Interviewer: We start with a 64-residue minibinder against nucleoside diphosphate kinase from Clostridium perfringens.

The target is: MRLEKSLVLIKPDAVERNLIGKILEVYEGAGLKIKAMEMKQINKDFAEKHYEEHRDKQFFNSLIKYITRSPLVALILEGEDAIDKIRSLNGATNPEKAEFGTIRRRFALSGTENSVHASDSIESAEKEIKLWFPKVFYEEICG

The starting design is: MTPEERKALIDELDEIFDDLVASLRRAKRSGAPGAPEAARRNKEAIKRVFEMIEQLSAEQEAAQ

Computed backbone of the complex, before any changes:
Amino acid sequence: MRLEKSLVLIKPDAVERNLIGKILEVYEGAGLKIKAMEMKQINKDFAEKHYEEHRDKQFFNSLIKYITRSPLVALILEGEDAIDKIRSLNGATNPEKAEFGTIRRRFALSGTENSVHASDSIESAEKEIKLWFPKVFYEEICG
Amino acid sequence: MTPEERKALIDELDEIFDDLVASLRRAKRSGAPGAPEAARRNKEAIKRVFEMIEQLSAEQEAAQ
């Protein structure tokens, strides 16, 4: 049993629709702790770093335009098995395949405008936390 | 320094930062007699590199 951290985004489509509180309630209700929280609008260069693994995909430019169009909320969430727990709470990327009760089944508009992001592994979480919250990352390493 | 040169330096320092973090983690796992001092030195180096990255990143943002 160990505490894990995940990088989570409440994406522009959800923020635009005033869903921040409803989504946070799901995470906190499941016993996850908010360790960092920042609302911001990211620029193209930053978004390309976050999505670098998708650079070759035909949807890449649409993805960058989407994630940069308006403010998002970035979070570090912590809890037991947080990587898998948050992904279960989010549901499948395609909201039509997401299980009932999940965030994406309840709120997502499409496979692209799917309301939330969560790190898919401990390794991805560390890379993403360093990118999105560099001071938090530094303080944990050296603190 | 041009914005392109500054970005390249930030990227290089970021690689150094990652290497130092990996070294710090190895030192923390080691039971060797010098490991606590190596960890302390790594933390000092990490602090300096992080501060350089933060300062250069702020200058890059202001130039744009």

How does it sit?

Designer: It lays two helices against the target's C-terminal region. On binder helix 1, D14 and D18 form salt bridges with target K130, as R25 does with target E126. Binder F17 rests against target K130 and F137, while V21 and L24 cover target I141, whose backbone takes a hydrogen bond from binder K28. On helix 2, K43, I46 and K47 line the patch formed by target Y138 and C142, and F50 nestles against target P134, K135 and Y138. These structures and all the outcomes are computed predictions, not laboratory measurements.

Interviewer: What do K28R and E51D do to the binder?

Designer: Predicted affinity rises, making this the best design so far. R28 keeps the hydrogen bond to the backbone of target I141, and binder K43 gains one to the backbone of target C142. Position 51 has no lasting contact before or after, so arginine is the likelier contributor, though the changes come together.

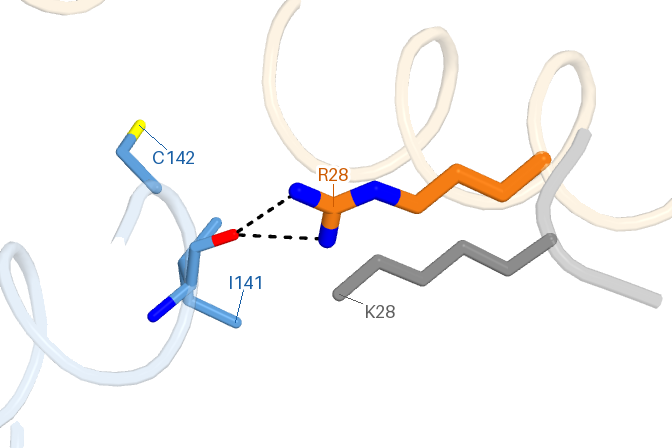
K28R beside target I141 and C142, with the old side chain gray, the new one orange and target residues blue. Throughout, dashed lines are the polar contacts of just the one model drawn; the text follows the consensus of the predictions, so the two can differ.

Interviewer: Building on that, what about R28P with K43L?

Designer: Predicted affinity falls sharply, and the mutant cannot be placed reliably. Both old side chains hydrogen-bond to the target backbone, at I141 and C142, which neither replacement can do. Proline may also distort helix 1.

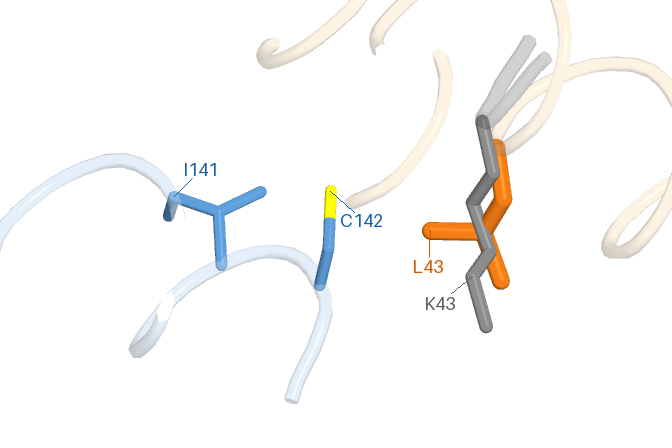
Binder change K43L, with target I141 and C142.

Interviewer: And R28K with A63D?

Designer: That is predicted to weaken binding. Lysine still reaches the backbone of target I141, but binder K43 loses its hydrogen bond to target C142. Position 63 has no stable contact either way, which points tentatively to the loss of arginine.

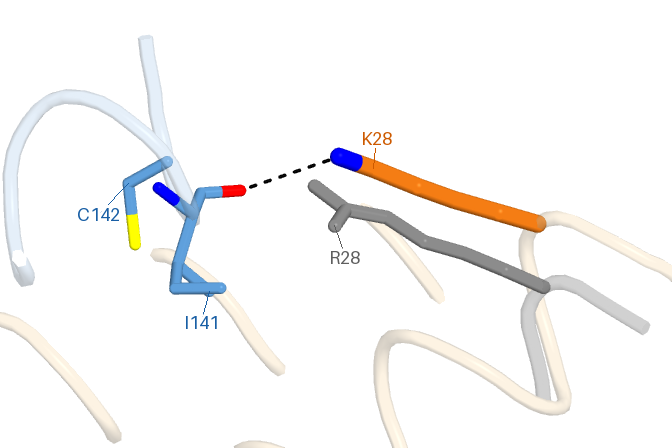
Binder change R28K near target I141 and C142.

Interviewer: How does F50S with Q64F fare?

Designer: Predicted affinity falls a long way, with no dependable pose. Serine is small and polar, so it probably cannot replace the ring lying against target P134, K135 and Y138. The other change removes the glutamine that hydrogen-bonds to target N43 in the best design so far.

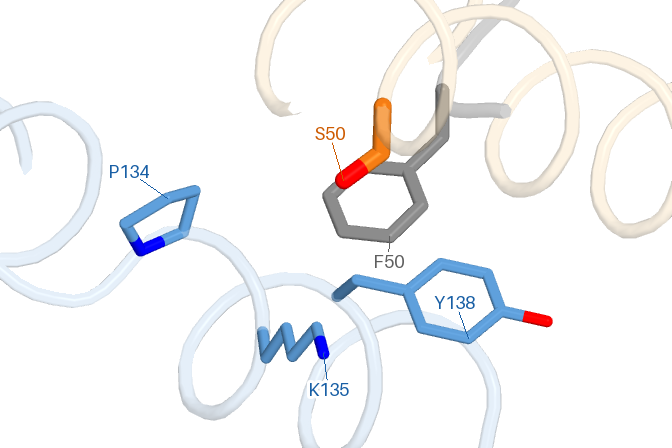
Binder change F50S, with target P134, K135 and Y138.

Interviewer: What happens with I10D and D18Q?

Designer: They are predicted to weaken binding greatly, leaving the placement uncertain. Neutral glutamine cannot keep the salt bridge from binder D18 to target K130. I10 only grazes target K49, but aspartate is a poor helix former and might unsettle the binder itself.

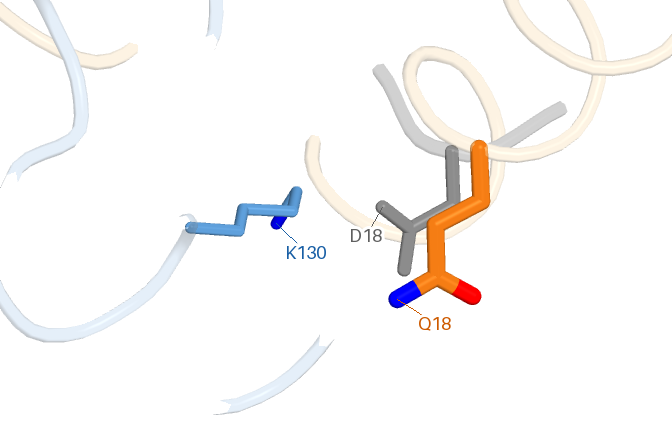
Binder change D18Q beside target K130.

Interviewer: What about A39I with R48I?

Designer: Predicted affinity rises, and both changes join the best design so far. Neither position touches the target consistently, before or after, so the contacts do not explain the gain.

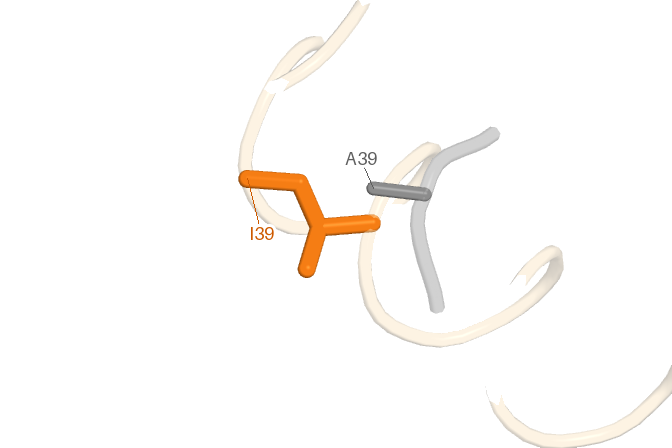
Binder change A39I, with no target residue near enough to draw.

Interviewer: From there, how about F50Q with E54F?

Designer: A steep fall in predicted affinity follows, and no pose is trustworthy. Glutamine gives up the aromatic surface facing target P134, K135 and Y138. Binder E54 only brushes that proline and lysine, and a ring in its place apparently cannot compensate.

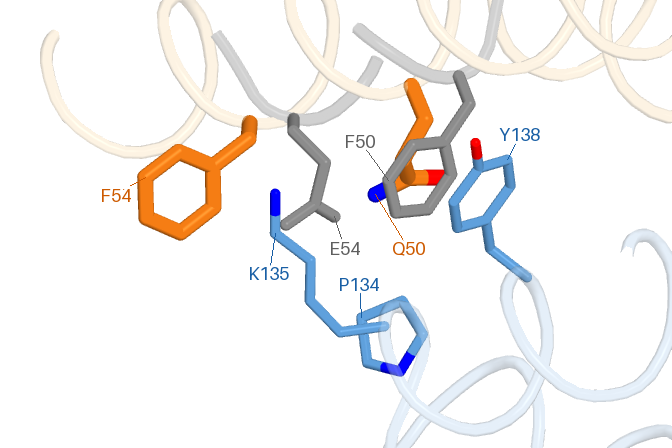
Binder changes F50Q and E54F, with target P134, K135 and Y138.

Interviewer: And L24P with E54L?

Designer: This pair is predicted to weaken binding severely, and how it would sit is unclear. Proline removes the leucine touching target I141 and, lacking a backbone amide hydrogen, probably disrupts helix 1. That could mask whatever leucine at 54 does near target P134.

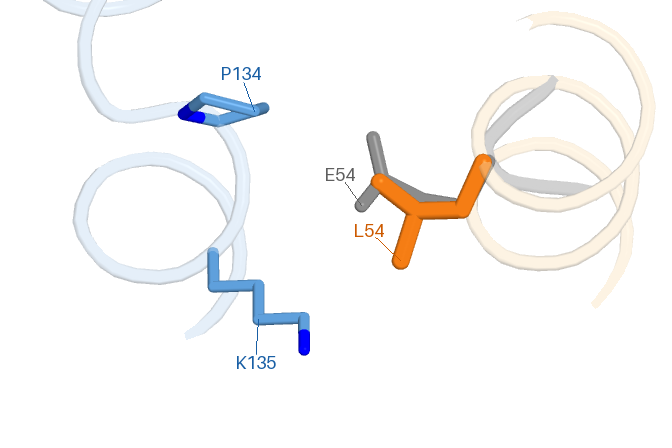
Binder change E54L near target P134 and K135, with the mutant laid onto the earlier design's pose.

Interviewer: What comes of F17L with D18Q?

Designer: Predicted affinity falls. Where F17 meets target K130 and F137, leucine meets target Y138, which binder V21 now touches too. Q18 hardly reaches target K130, and binder D14 loses its salt bridge there. The hold around that lysine seems to matter more than the new packing.

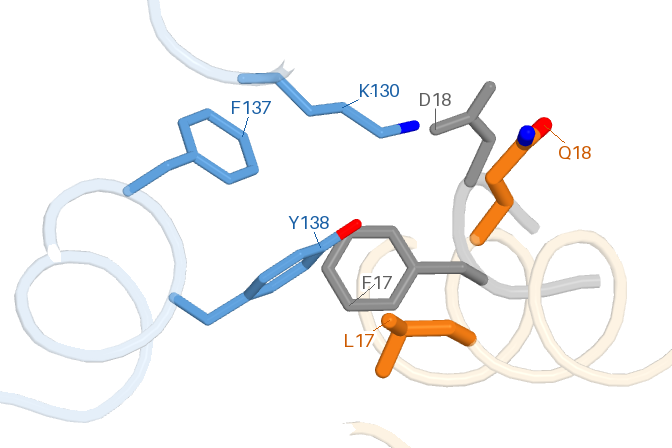
Binder changes F17L and D18Q, with target K130, F137 and Y138.

Interviewer: Suppose the changes are D14V and F50T?

Designer: Predicted affinity falls heavily, with no reliable arrangement of the complex. Valine cannot form the salt bridge to target K130, and threonine is probably too small to span target P134, K135 and Y138. Either loss could be responsible.

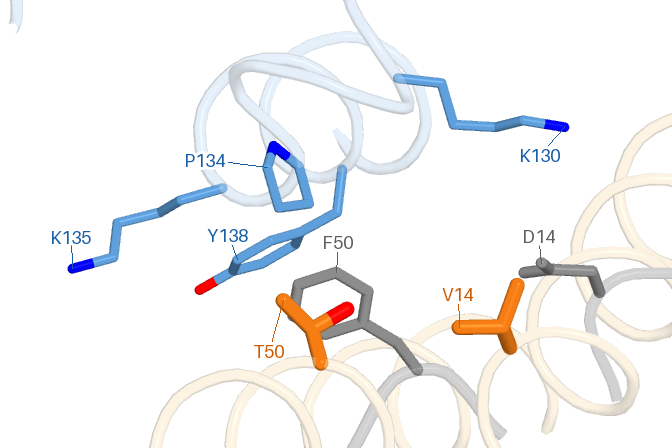
Binder changes F50T and D14V, with target K130, P134, K135 and Y138.

Interviewer: How does V21I with K47Y compare?

Designer: It is predicted to weaken binding substantially. Isoleucine keeps the contact with target I141 and adds F137, while tyrosine lies against target Y138 as the lysine does. Binder Q64 loses its hydrogen bond to target N43, but the contacts hardly explain so large a drop.

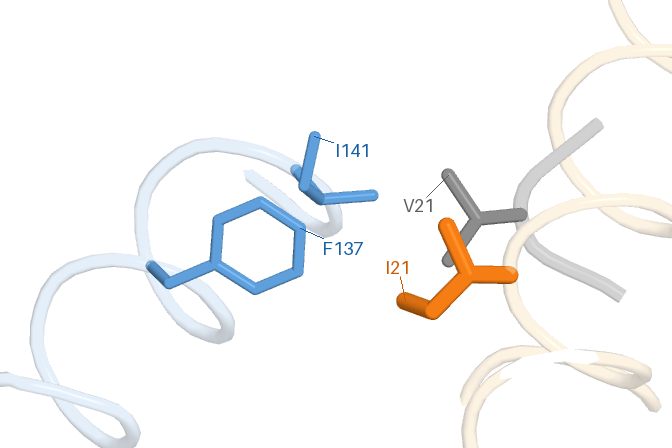
Binder change V21I beside target F137 and I141.

Interviewer: What about R28K with I53L?

Designer: Predicted affinity is essentially unchanged, so the best design so far stands. Either side chain at 28 bonds to the backbone of target I141, and neither residue at 53 has a lasting contact. Any advantage of arginine may therefore depend on the surrounding sequence.

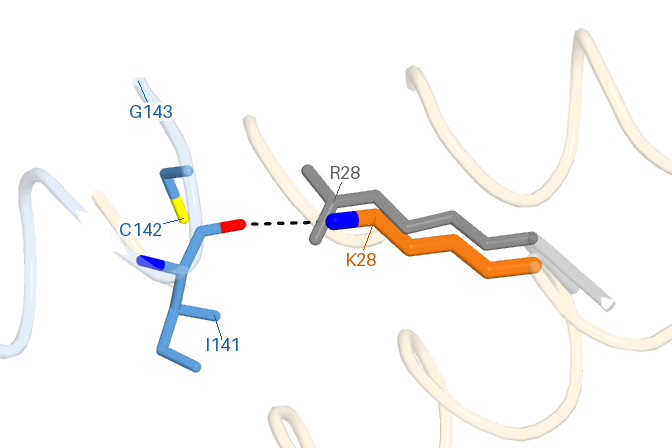
Binder change R28K, with target I141, C142 and G143.

Interviewer: And R28W with K43V?

Designer: Here predicted affinity falls steeply, and the mutant has no convincing pose. Bulky tryptophan may be unable to copy arginine's hydrogen bond to target I141, and valine may be too short to reach target C142 as lysine does.

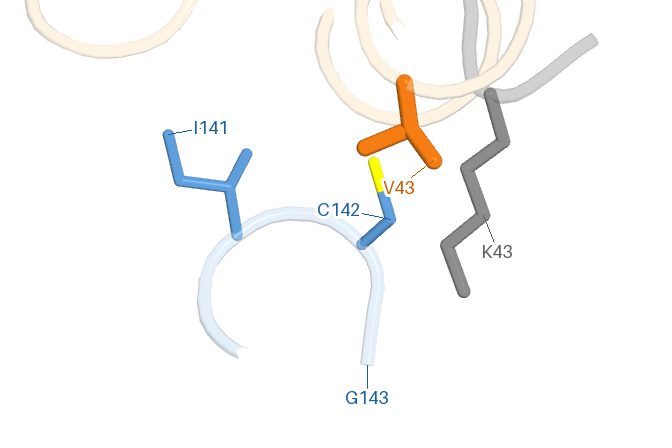
Binder change K43V near target I141, C142 and G143.

Interviewer: What do F50L and Q60H do?

Designer: They are predicted to weaken binding by a wide margin. Leucine retains target P134 and Y138 but loses K135. Binder V21 leaves target I141, and Q64 leaves target N43. New contacts appear: binder H60 and K7 reach target D45, D14 pairs with target K49, and K43 makes a backbone hydrogen bond with target Y138. This suggests a shifted binder whose new contacts do not repay the losses.

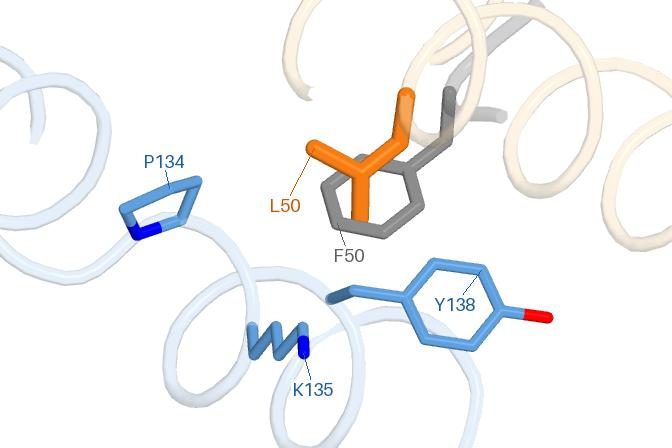
Binder change F50L, with target P134, K135 and Y138.

Interviewer: What about E54M?

Designer: It is predicted to strengthen binding and is carried into the best design so far. Glutamate only skims target P134 and K135, whereas methionine settles against P134. This change stands alone, so it earns the credit, probably because a flexible, nonpolar side chain suits the proline ring better than a charged one.

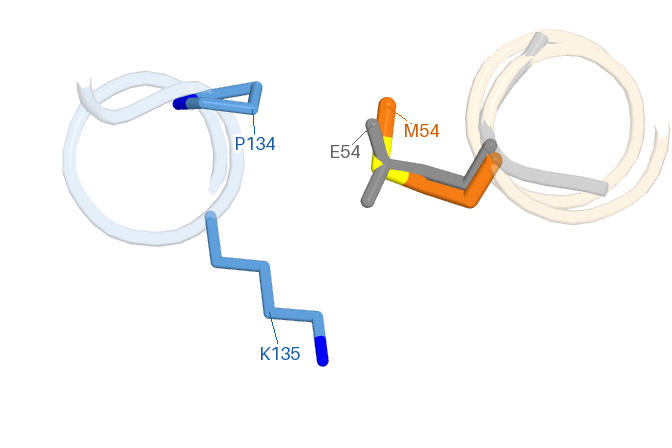
Binder change E54M beside target P134 and K135.

Interviewer: On that background, how about D14I with R28K?

Designer: Predicted affinity falls. Isoleucine loses the salt bridge to target K130 and finds no steady partner, and binder F17 also slips off that lysine. K28 preserves the backbone bond to target I141, so D14I is the likelier cause, though it is not isolated.

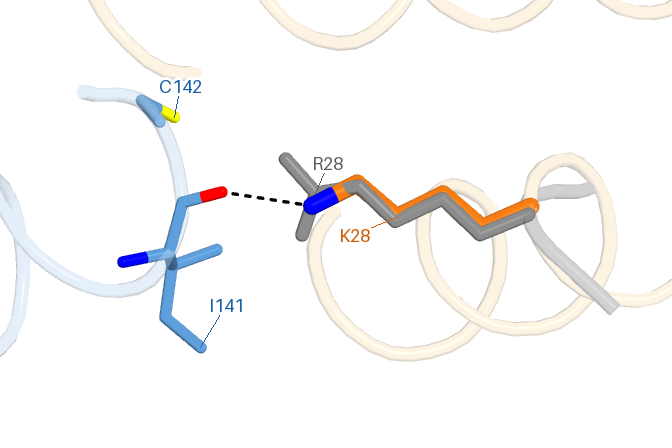
Binder change R28K, with target I141 and C142.

Interviewer: Which design comes out best overall?

Designer: The one carrying K28R, A39I, R48I, E51D and E54M. Its predicted affinity is far above that of the start, and its interface is modelled with confidence. Most starting contacts persist, though those of binder L24 and K47 drop out, and Q64 now hydrogen-bonds to target D45.

Its sequence is: MTPEERKALIDELDEIFDDLVASLRRARRSGAPGAPEAIRRNKEAIKIVFDMIMQLSAEQEAAQ

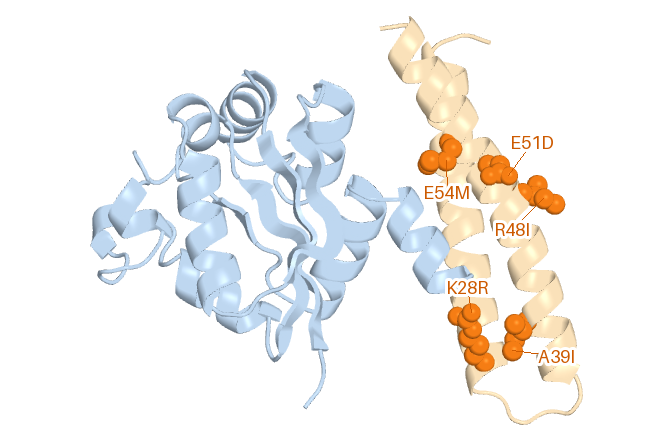
The whole final complex, with the target pale blue, the binder pale orange and side chains that differ from the start as orange spheres.

Interviewer: So what does this target want from a binder?

Designer: On helix 1, the predictions favor acidic side chains at 14 and 18 around target K130, with phenylalanine at 17 against that lysine and target F137. Valine at 21 covers target I141, and arginine at 25 pairs with target E126, although no mutant probes that pairing. Position 28 suits a long, basic hydrogen-bond donor for the I141 backbone, with arginine sometimes ahead of lysine.

On helix 2, they favor lysine at 43 beside target C142, isoleucine at 46 against target Y138 and C142, and phenylalanine at 50 across target P134, K135 and Y138. Methionine at 54 extends that nonpolar cover over the proline. Isoleucines at 39 and 48 are favored as a pair, for reasons the contacts do not reveal.

The predictions argue against proline in helix 1, removing the acids facing target K130, making both 28 and 43 hydrophobic, or combining V21I with K47Y. They also favor leaving F50 alone: every mutant replacing it shows a large fall in predicted affinity, even with leucine. Each of those carries a second change, so the repeated pattern is better evidence than any single mutant.